# Engineering a minibinder against a RelE/ParE family toxin

The target was a bacterial RelE/ParE family toxin from a type II toxin-antitoxin system.

Target sequence: MKRLPAFFYALPSGREPVRDWLKELSFEDRRAIGEDIKDVEFAWPIGLPLCRPLREGLWEVRSSLPQGRNARVIFCERDGRMILLHAFIKKSPKTPASDIELALKRMKDIA

Starting minibinder: SDEELIKEFREKISEYGFKGAIEYFKKKYGMNKEKFIKFFKIILAKTNDEIARVVKRFLDELLQ

Predicted structure:
């Protein structure tokens, strides 16, 4: 049923930054983000408003959270898998370059 | 029937993704914006899982 099953990027240490980030969220925030990721897994390829392309093969999942907050989960596609590279709660209107650069570095580690 | 169309739409999402399913229904059934709005409303009335969530987002975009 899944078009693009999601997997967590792992650092060389074995730590999975997005998995750890999700664990620190409130139940409500984790549920909202988790449902959006599941929808991408089910319906990929899919674009706005759920997914937006960034650069160099990166995409972001766009989640609306309670109290007007917004989350982003940056991912890439590799070998039929959605690799969850980096995630954050937005503090500004645009995804910061530092978040994109971190995701790019991690994506290159996969390749 | 509505149920048969929804089943086929799910199958085409599984085969081609959401974008591909839309293109398939455009080609096979000649669906335009108005027909997709009607179809998506039917899906929302009859389902409550991931297809409903995906469809609702795009229906909201189409109606503005």
């Amino acid at each position: 049923m899944k078009r693009l099953p999601a997997f967590f990027y792992a650092l060389p240490s074995g730590r999975e930054p997005v998995r750890d980030w999700l664990k620190e969220l409130s139940f409500e925030d984790r549920r909202a983000i988790g449902e959006d990721i599941k929808d991408v897994e089910f319906a990929w390829p899919i674009g706005l408003p759920l997914c937006r392309p960034l650069r160099e093969g990166l995409w972001e999942v766009r989640s609306s959270l309670p109290q007007g907050r917004n989350a982003r989960v940056i991912f890439c596609e590799r070998d039929g898998r959605m690799i969850l590279l980096h995630a954050f709660i937005k503090k500004s209107p645009k995804t910061p370059a530092s978040d994109i650069e971190l995701a790019l570095k991690r994506m290159k580690d996969i390749a | 029937s509505d149920e048969e169309l929804i089943k086929e739409f799910r199958e085409k999402i599984s085969e081609y993704g959401f974008k591909g399913a839309i293109e398939y229904f455009k080609k096979k059934y000649g669906m335009n914006k108005e027909k997709f709005i009607k179809f998506f409303k039917i899906i929302l009335a009859k389902t409550n899982d991931e297809i409903a969530r995906v469809v609702k987002r795009f229906l909201d975009e189409l109606l503005q």

All structures and binding effects described here were computed rather than measured, and should be read as predictions.

## The charged residues of the target

The first mutant carried Arg53Lys in binder helix 4. In comparison to the reference (the best design so far, here the starting one), it showed a predicted loss of affinity. Arg53 had lain against target Asp39 and formed a salt bridge with it, whereas the lysine mutant could not be placed reliably on the target. Because lysine retained the charge, the reach or hydrogen-bonding geometry of arginine probably mattered. Arg53 was kept.

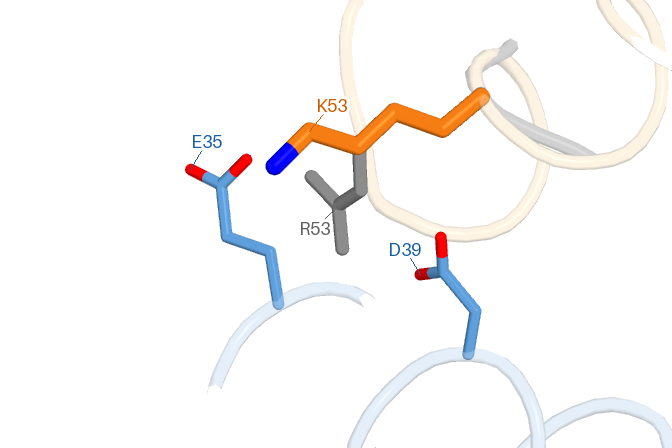
Arg53Lys is overlaid on the reference pose near target Glu35 and Asp39, with the old side chain in gray, the new one in orange and target residues in blue. Throughout, dashed lines are the polar contacts of just the one model drawn; some don't hold up in repeat predictions, and the text doesn't count them.

After Ser14Lys in binder helix 1, the predicted affinity was about the same. Ser14 had formed a hydrogen bond to target Arg3 through its backbone, which may explain why the side chain mattered little. The mutant's pose was uncertain, however, so survival of that bond could not be confirmed. Serine remained.

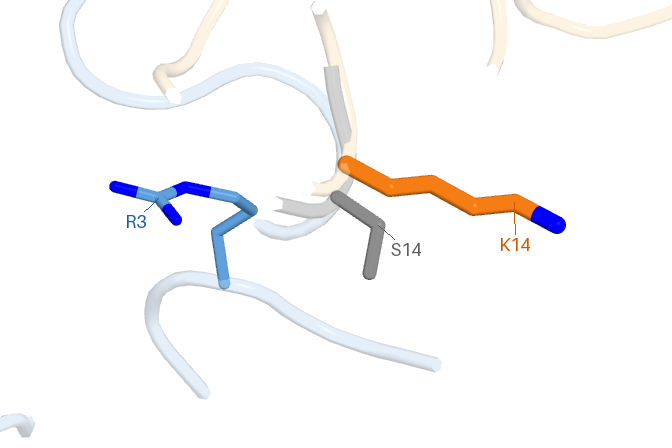
Ser14Lys is shown beside target Arg3.

## The patch around target Leu48 and Pro49

Engineered into helix 4 of the reference, Glu61Tyr greatly tightened predicted binding. Glu61 had only grazed target Pro49, but the tyrosine packed against both Leu48 and Pro49. An aromatic ring presumably suited this nonpolar loop better than a carboxylate, which is costly to remove from water. The gain came even though binder Phe58 lost its packing against target Ile46, Leu48 and Pro49. This mutant became the reference.

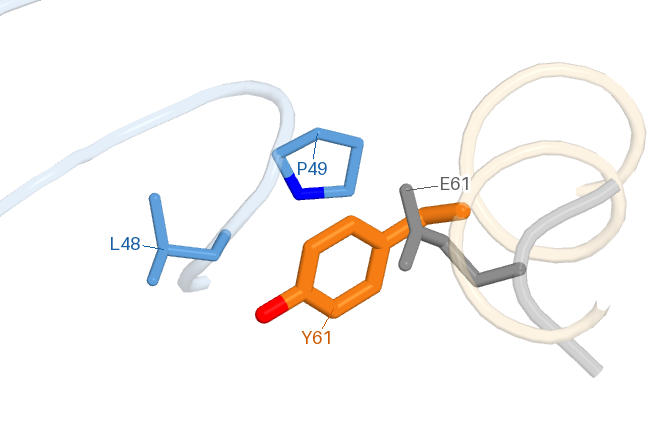
Glu61Tyr is shown with target Leu48 and Pro49.

Phe58Tyr, one turn away in the same helix, was predicted to be roughly neutral for binding relative to the new reference. Either ring made only glancing contact with target Leu48 and Pro49, so the added hydroxyl apparently had little to contribute or disturb. The mutation was not adopted.

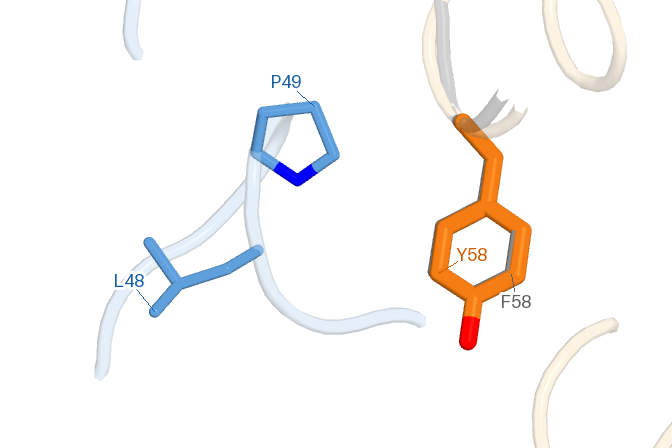
Phe58Tyr is shown with target Leu48 and Pro49.

## The segment from target Phe42 to Ile46

In comparison to the reference, the binder carrying Tyr16Trp at the end of helix 1 showed essentially no change in predicted affinity. Tyr16 had brushed target Arg3, Trp44 and Pro45, and tryptophan remained in similarly light contact with Arg3 and Pro45. The larger ring found no substantial new packing, and tyrosine was retained.

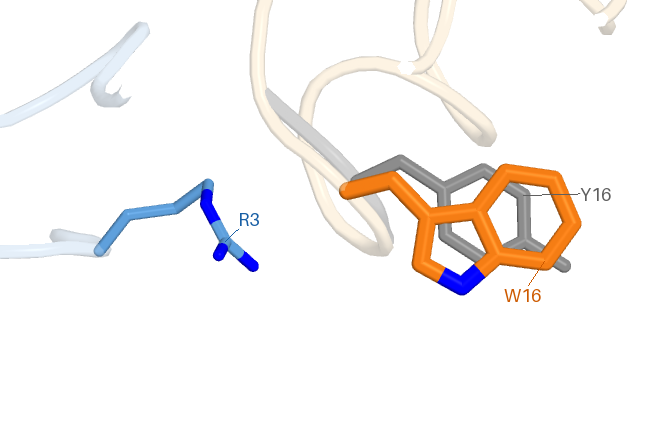
Tyr16Trp is shown beside target Arg3.

After Phe18Met in binder helix 2, the computed affinity was lower. Like phenylalanine, methionine formed main-chain hydrogen bonds with the backbone of target Ala43 and Pro45 and rested against Ile46. The contacts therefore did not explain the loss, although a rigid ring may have supported this region better than a flexible chain. Phe18 stayed.

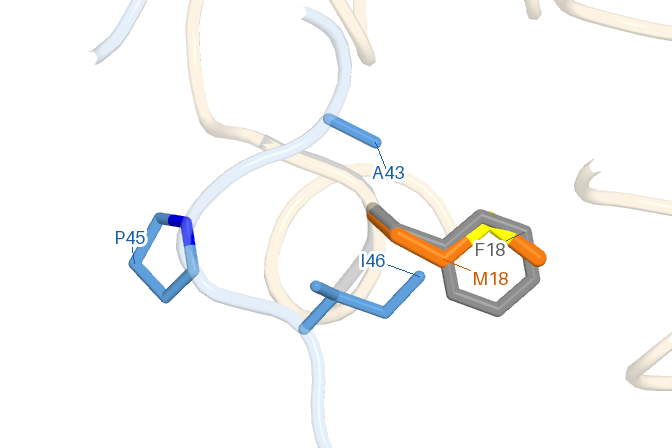
Phe18Met is shown with target Ala43, Pro45 and Ile46.

Engineered into the reference, Gly17Ala greatly loosened predicted binding. Gly17 sat in the loop between binder helices 1 and 2, lightly touching target Arg3, Ala43, Trp44 and Pro45, and the alanine mutant had no dependable bound model. Glycine fits tight spaces and adopts backbone angles that other residues disfavor. Even a methyl group may thus have crowded the target or distorted the loop beside the backbone hydrogen bonds of binder Phe18 and Lys19. Glycine was kept.

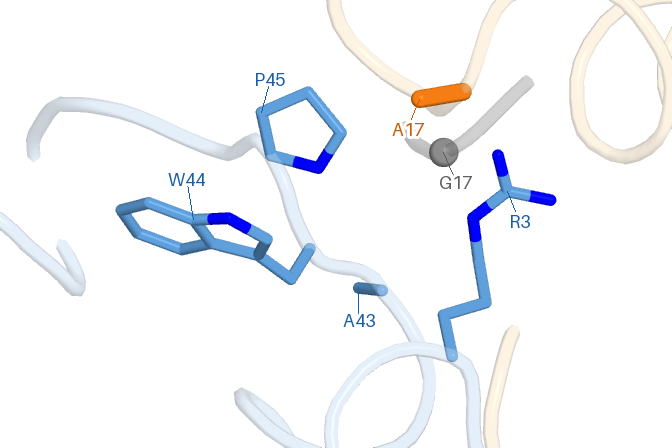
Gly17Ala is shown among target Arg3, Ala43, Trp44 and Pro45.

Ile51Phe in binder helix 4 was predicted to be detrimental to binding relative to the reference. Ile51 made only marginal contact with target Phe42 in that design, whereas phenylalanine packed against it. Added contact evidently did not guarantee improvement, and the contacts left the loss unexplained. The bulky ring may have fitted poorly among its binder neighbors. The mutant was set aside.

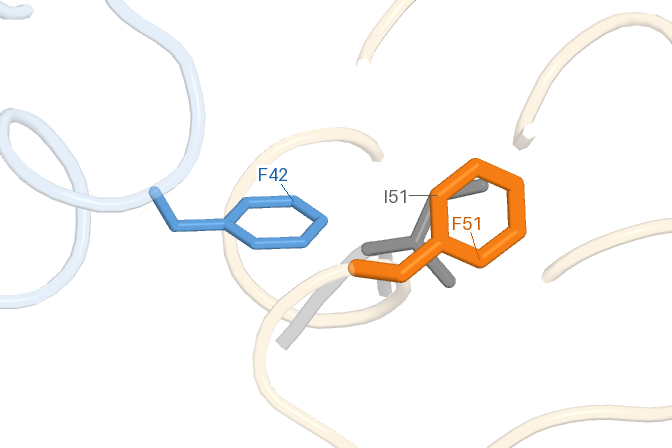
Ile51Phe is shown beside target Phe42.

In comparison to the reference, the binder carrying both Gly17Glu and Arg53Asn showed a large predicted loss of affinity. No reliable complex emerged. Glutamate put bulk and charge where glycine had approached target Ala43 through Pro45, and neutral asparagine could not reproduce the salt bridge to target Asp39. Both positions had been sensitive on their own, so either mutation could have contributed. Neither was kept.

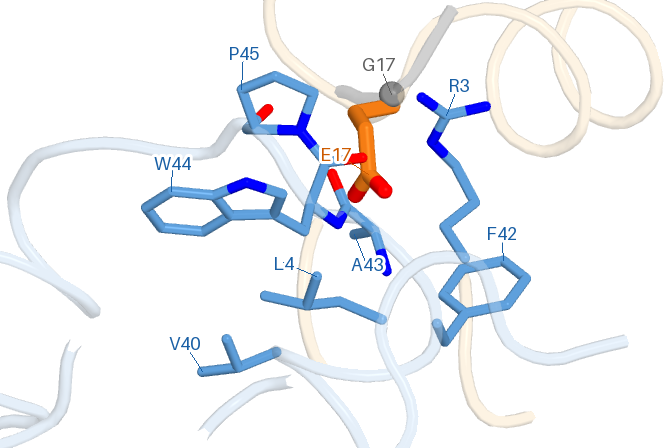
Gly17Glu is overlaid on the reference pose near target Arg3, Phe42, Ala43, Trp44 and Pro45.

After Ile13Asp in binder helix 1, the predicted affinity was much lower. Ile13 had packed against target Phe42 and Ala43, while the position of the mutant on the target was unresolved. Aspartate probably removed hydrophobic packing and introduced a charge that this nonpolar surface could not satisfy. Isoleucine remained.

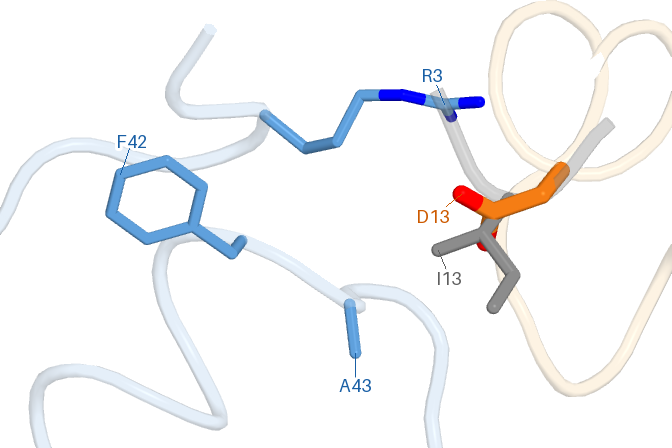
Ile13Asp is shown with target Arg3, Phe42 and Ala43.

Introduced into the reference, Phe18Ile sharply weakened predicted binding. No trustworthy pose showed whether the packing against target Ile46 or the backbone bonds to Ala43 and Pro45 survived. Together with the methionine mutant, this suggested that hydrophobicity alone was insufficient at binder position 18. Both replacements lacked the ring, and isoleucine also branches close to the backbone, which may account for its larger penalty. Phe18 was again retained.

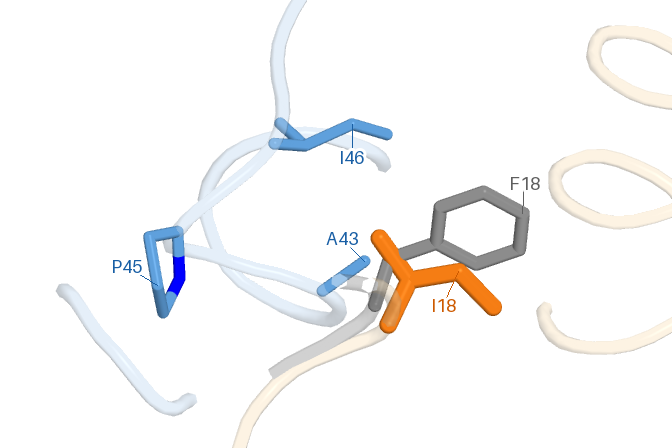
Phe18Ile is shown with target Ala43, Pro45 and Ile46.

The binder mutations Gly17Pro and Arg53Ile, made together, were predicted to be strongly detrimental to binding relative to the reference. The bound arrangement was uncertain. Proline would be expected to constrain the loop that had skimmed target Ala43 through Pro45, and isoleucine offered no charge to pair with target Asp39. Their separate effects could not be resolved, and the reference stood.

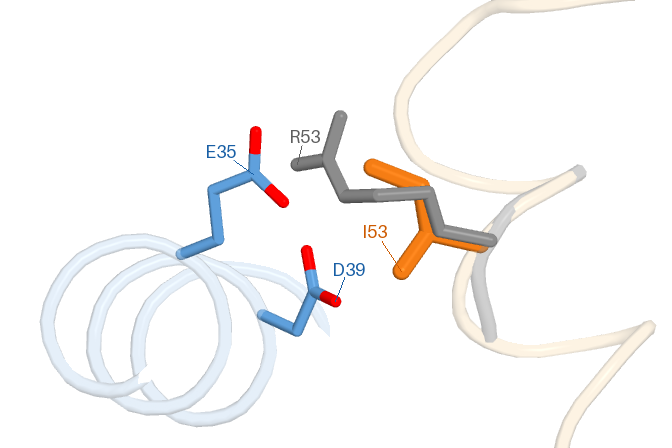
Arg53Ile is overlaid on the reference pose near target Glu35 and Asp39.

## The contact face of binder helix 4

In comparison to the reference, the binder carrying Ile51Leu and Phe58Met showed a predicted gain in affinity. Where the old side chains had made only slight contact, Leu51 packed against target Phe42, and Met58 against target Leu48 and Pro49. Elsewhere, target Ala43 gained packing from binder Phe18 and lost it from Ile13. The reshaped hydrophobic side chains may have fitted the surface more closely, but neither mutation was tested alone, so the credit belonged to the pair. Both entered the reference.

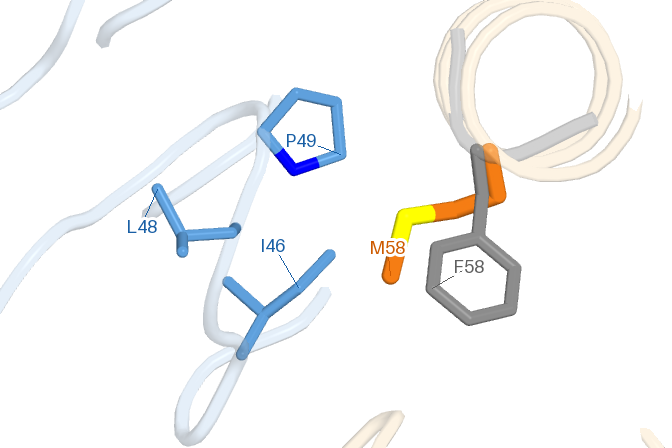
Phe58Met is shown with target Ile46, Leu48 and Pro49.

After Glu50Arg in the binder, the predicted affinity was higher. Glu50 had simply rested against target Phe42. Arginine kept that contact, formed salt bridges with target Glu35 and Asp39, hydrogen-bonded to the Glu35 backbone, and packed along Lys38 and Asp39. In addition, binder Arg53 gained a salt bridge to target Asp36, and binder Val54 gained packing against target Ala43. Reversing the charge beside this acidic helix apparently outweighed any repulsion from the nearby target Lys38. This mutant became the reference.

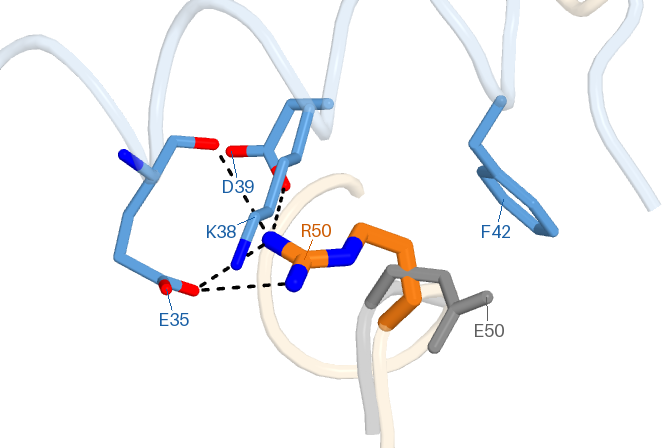
Glu50Arg is shown with target Glu35, Lys38, Asp39 and Phe42.

Engineered into this reference, Arg57Asn roughly preserved predicted binding. Arg57 had formed a salt bridge with target Asp36, a hydrogen bond to the backbone of target Arg62, and packing contacts with target Pro49 and Leu50. Asparagine scarcely reached Pro49 and Leu50. The contacts did not explain this tolerance, although salt bridges can yield little once the cost of shedding water is paid. Arg57 remained.

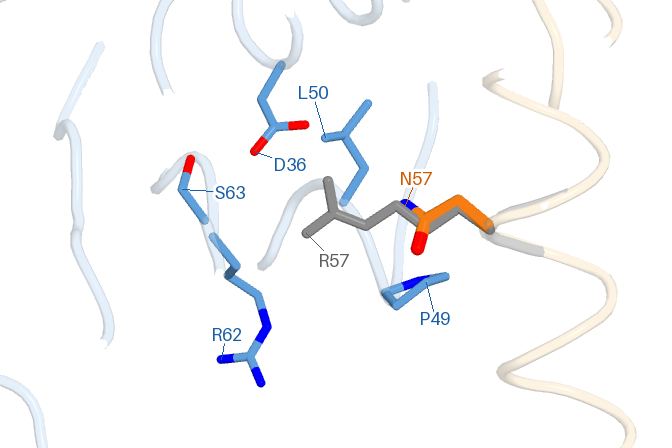
Arg57Asn is shown with target Asp36, Pro49, Leu50, Arg62 and Ser63.

Arg50Trp in the binder was predicted to be detrimental to binding relative to the reference. Tryptophan lay against target Phe42 and Ala43 but gave up the polar interactions with Glu35 and Asp39. Binder Ile13 and Leu51 also lost their packing against target Phe42, and binder Arg53 lost its salt bridge to target Asp36. The large ring seemed both to sacrifice charge pairing and to unsettle its neighbors, and arginine was kept.

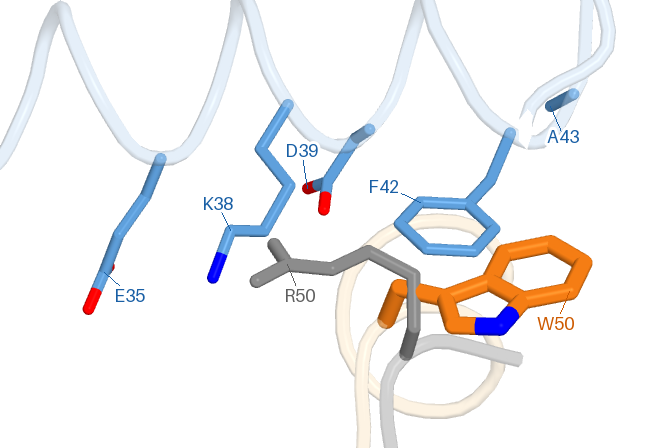
Arg50Trp is shown with target Glu35, Lys38, Asp39, Phe42 and Ala43.

In comparison to the reference, the binder carrying Leu51Arg showed a large predicted loss of affinity. Leu51 had packed against target Phe42, and the mutant could not be positioned with confidence. Unlike the adjacent Arg50, which reached acidic partners, Arg51 probably directed its charge into nonpolar surroundings. Leucine was retained.

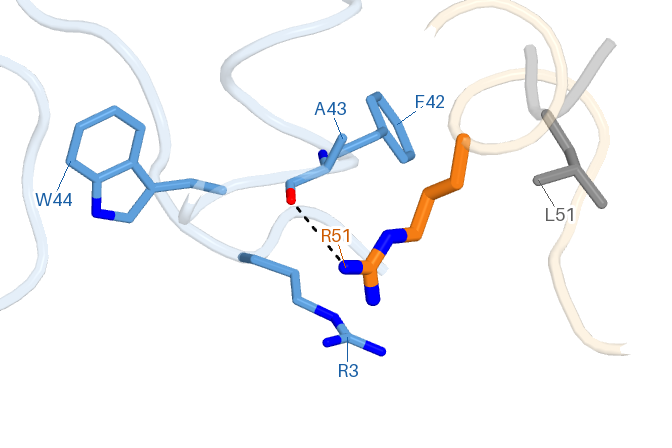
Leu51Arg is shown with target Arg3, Phe42, Ala43 and Trp44.

## The interface as a whole

The best design combined Glu50Arg, Ile51Leu, Phe58Met and Glu61Tyr. Its predicted binding was far better than that of the starting minibinder, and its interface was modeled with confidence.

Final sequence: SDEELIKEFREKISEYGFKGAIEYFKKKYGMNKEKFIKFFKIILAKTNDRLARVVKRMLDYLLQ

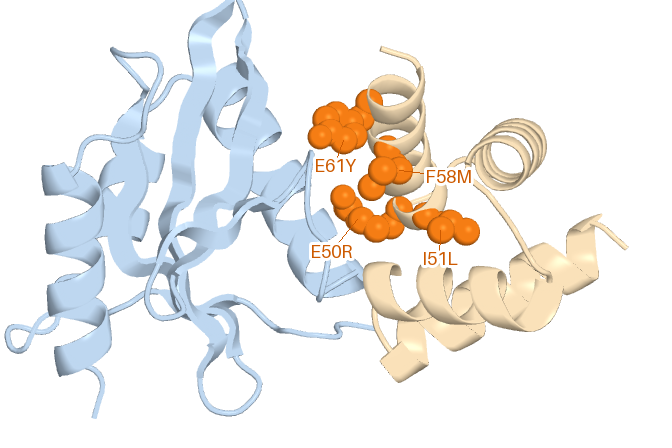
The final complex is shown with the target in pale blue, the binder in pale orange and the side chains that differ from the start as orange spheres.

The predictions favored a binder that matched the target region by region. Opposite the acidic target residues Glu35, Asp36 and Asp39, they favored arginine at binder positions 50 and 53, with even lysine falling short at 53. Binder Arg57, despite its contacts, could give way to asparagine.

Around target Phe42 and Ala43, the favored design presented the aliphatic side chains Ile13, Leu51 and Val54, although Val54 was never varied. At target Leu48 and Pro49, binder Tyr61 gave the largest predicted gain. Nearby position 58 tolerated either phenylalanine or tyrosine, and methionine there was favored as a pair with Leu51.

Along target Ala43 through Ile46, the modeled interface used backbone hydrogen bonds from binder residues 18 and 19, and the predictions favored glycine at 17 and phenylalanine at 18. Binder positions 14 and 16 each tolerated the one change tried. The changes to avoid, according to the predictions, were a side chain at binder position 17, loss of the ring at 18, a charge at 13 or 51, a bulky aromatic group at 50 or 51, and replacement of Arg53.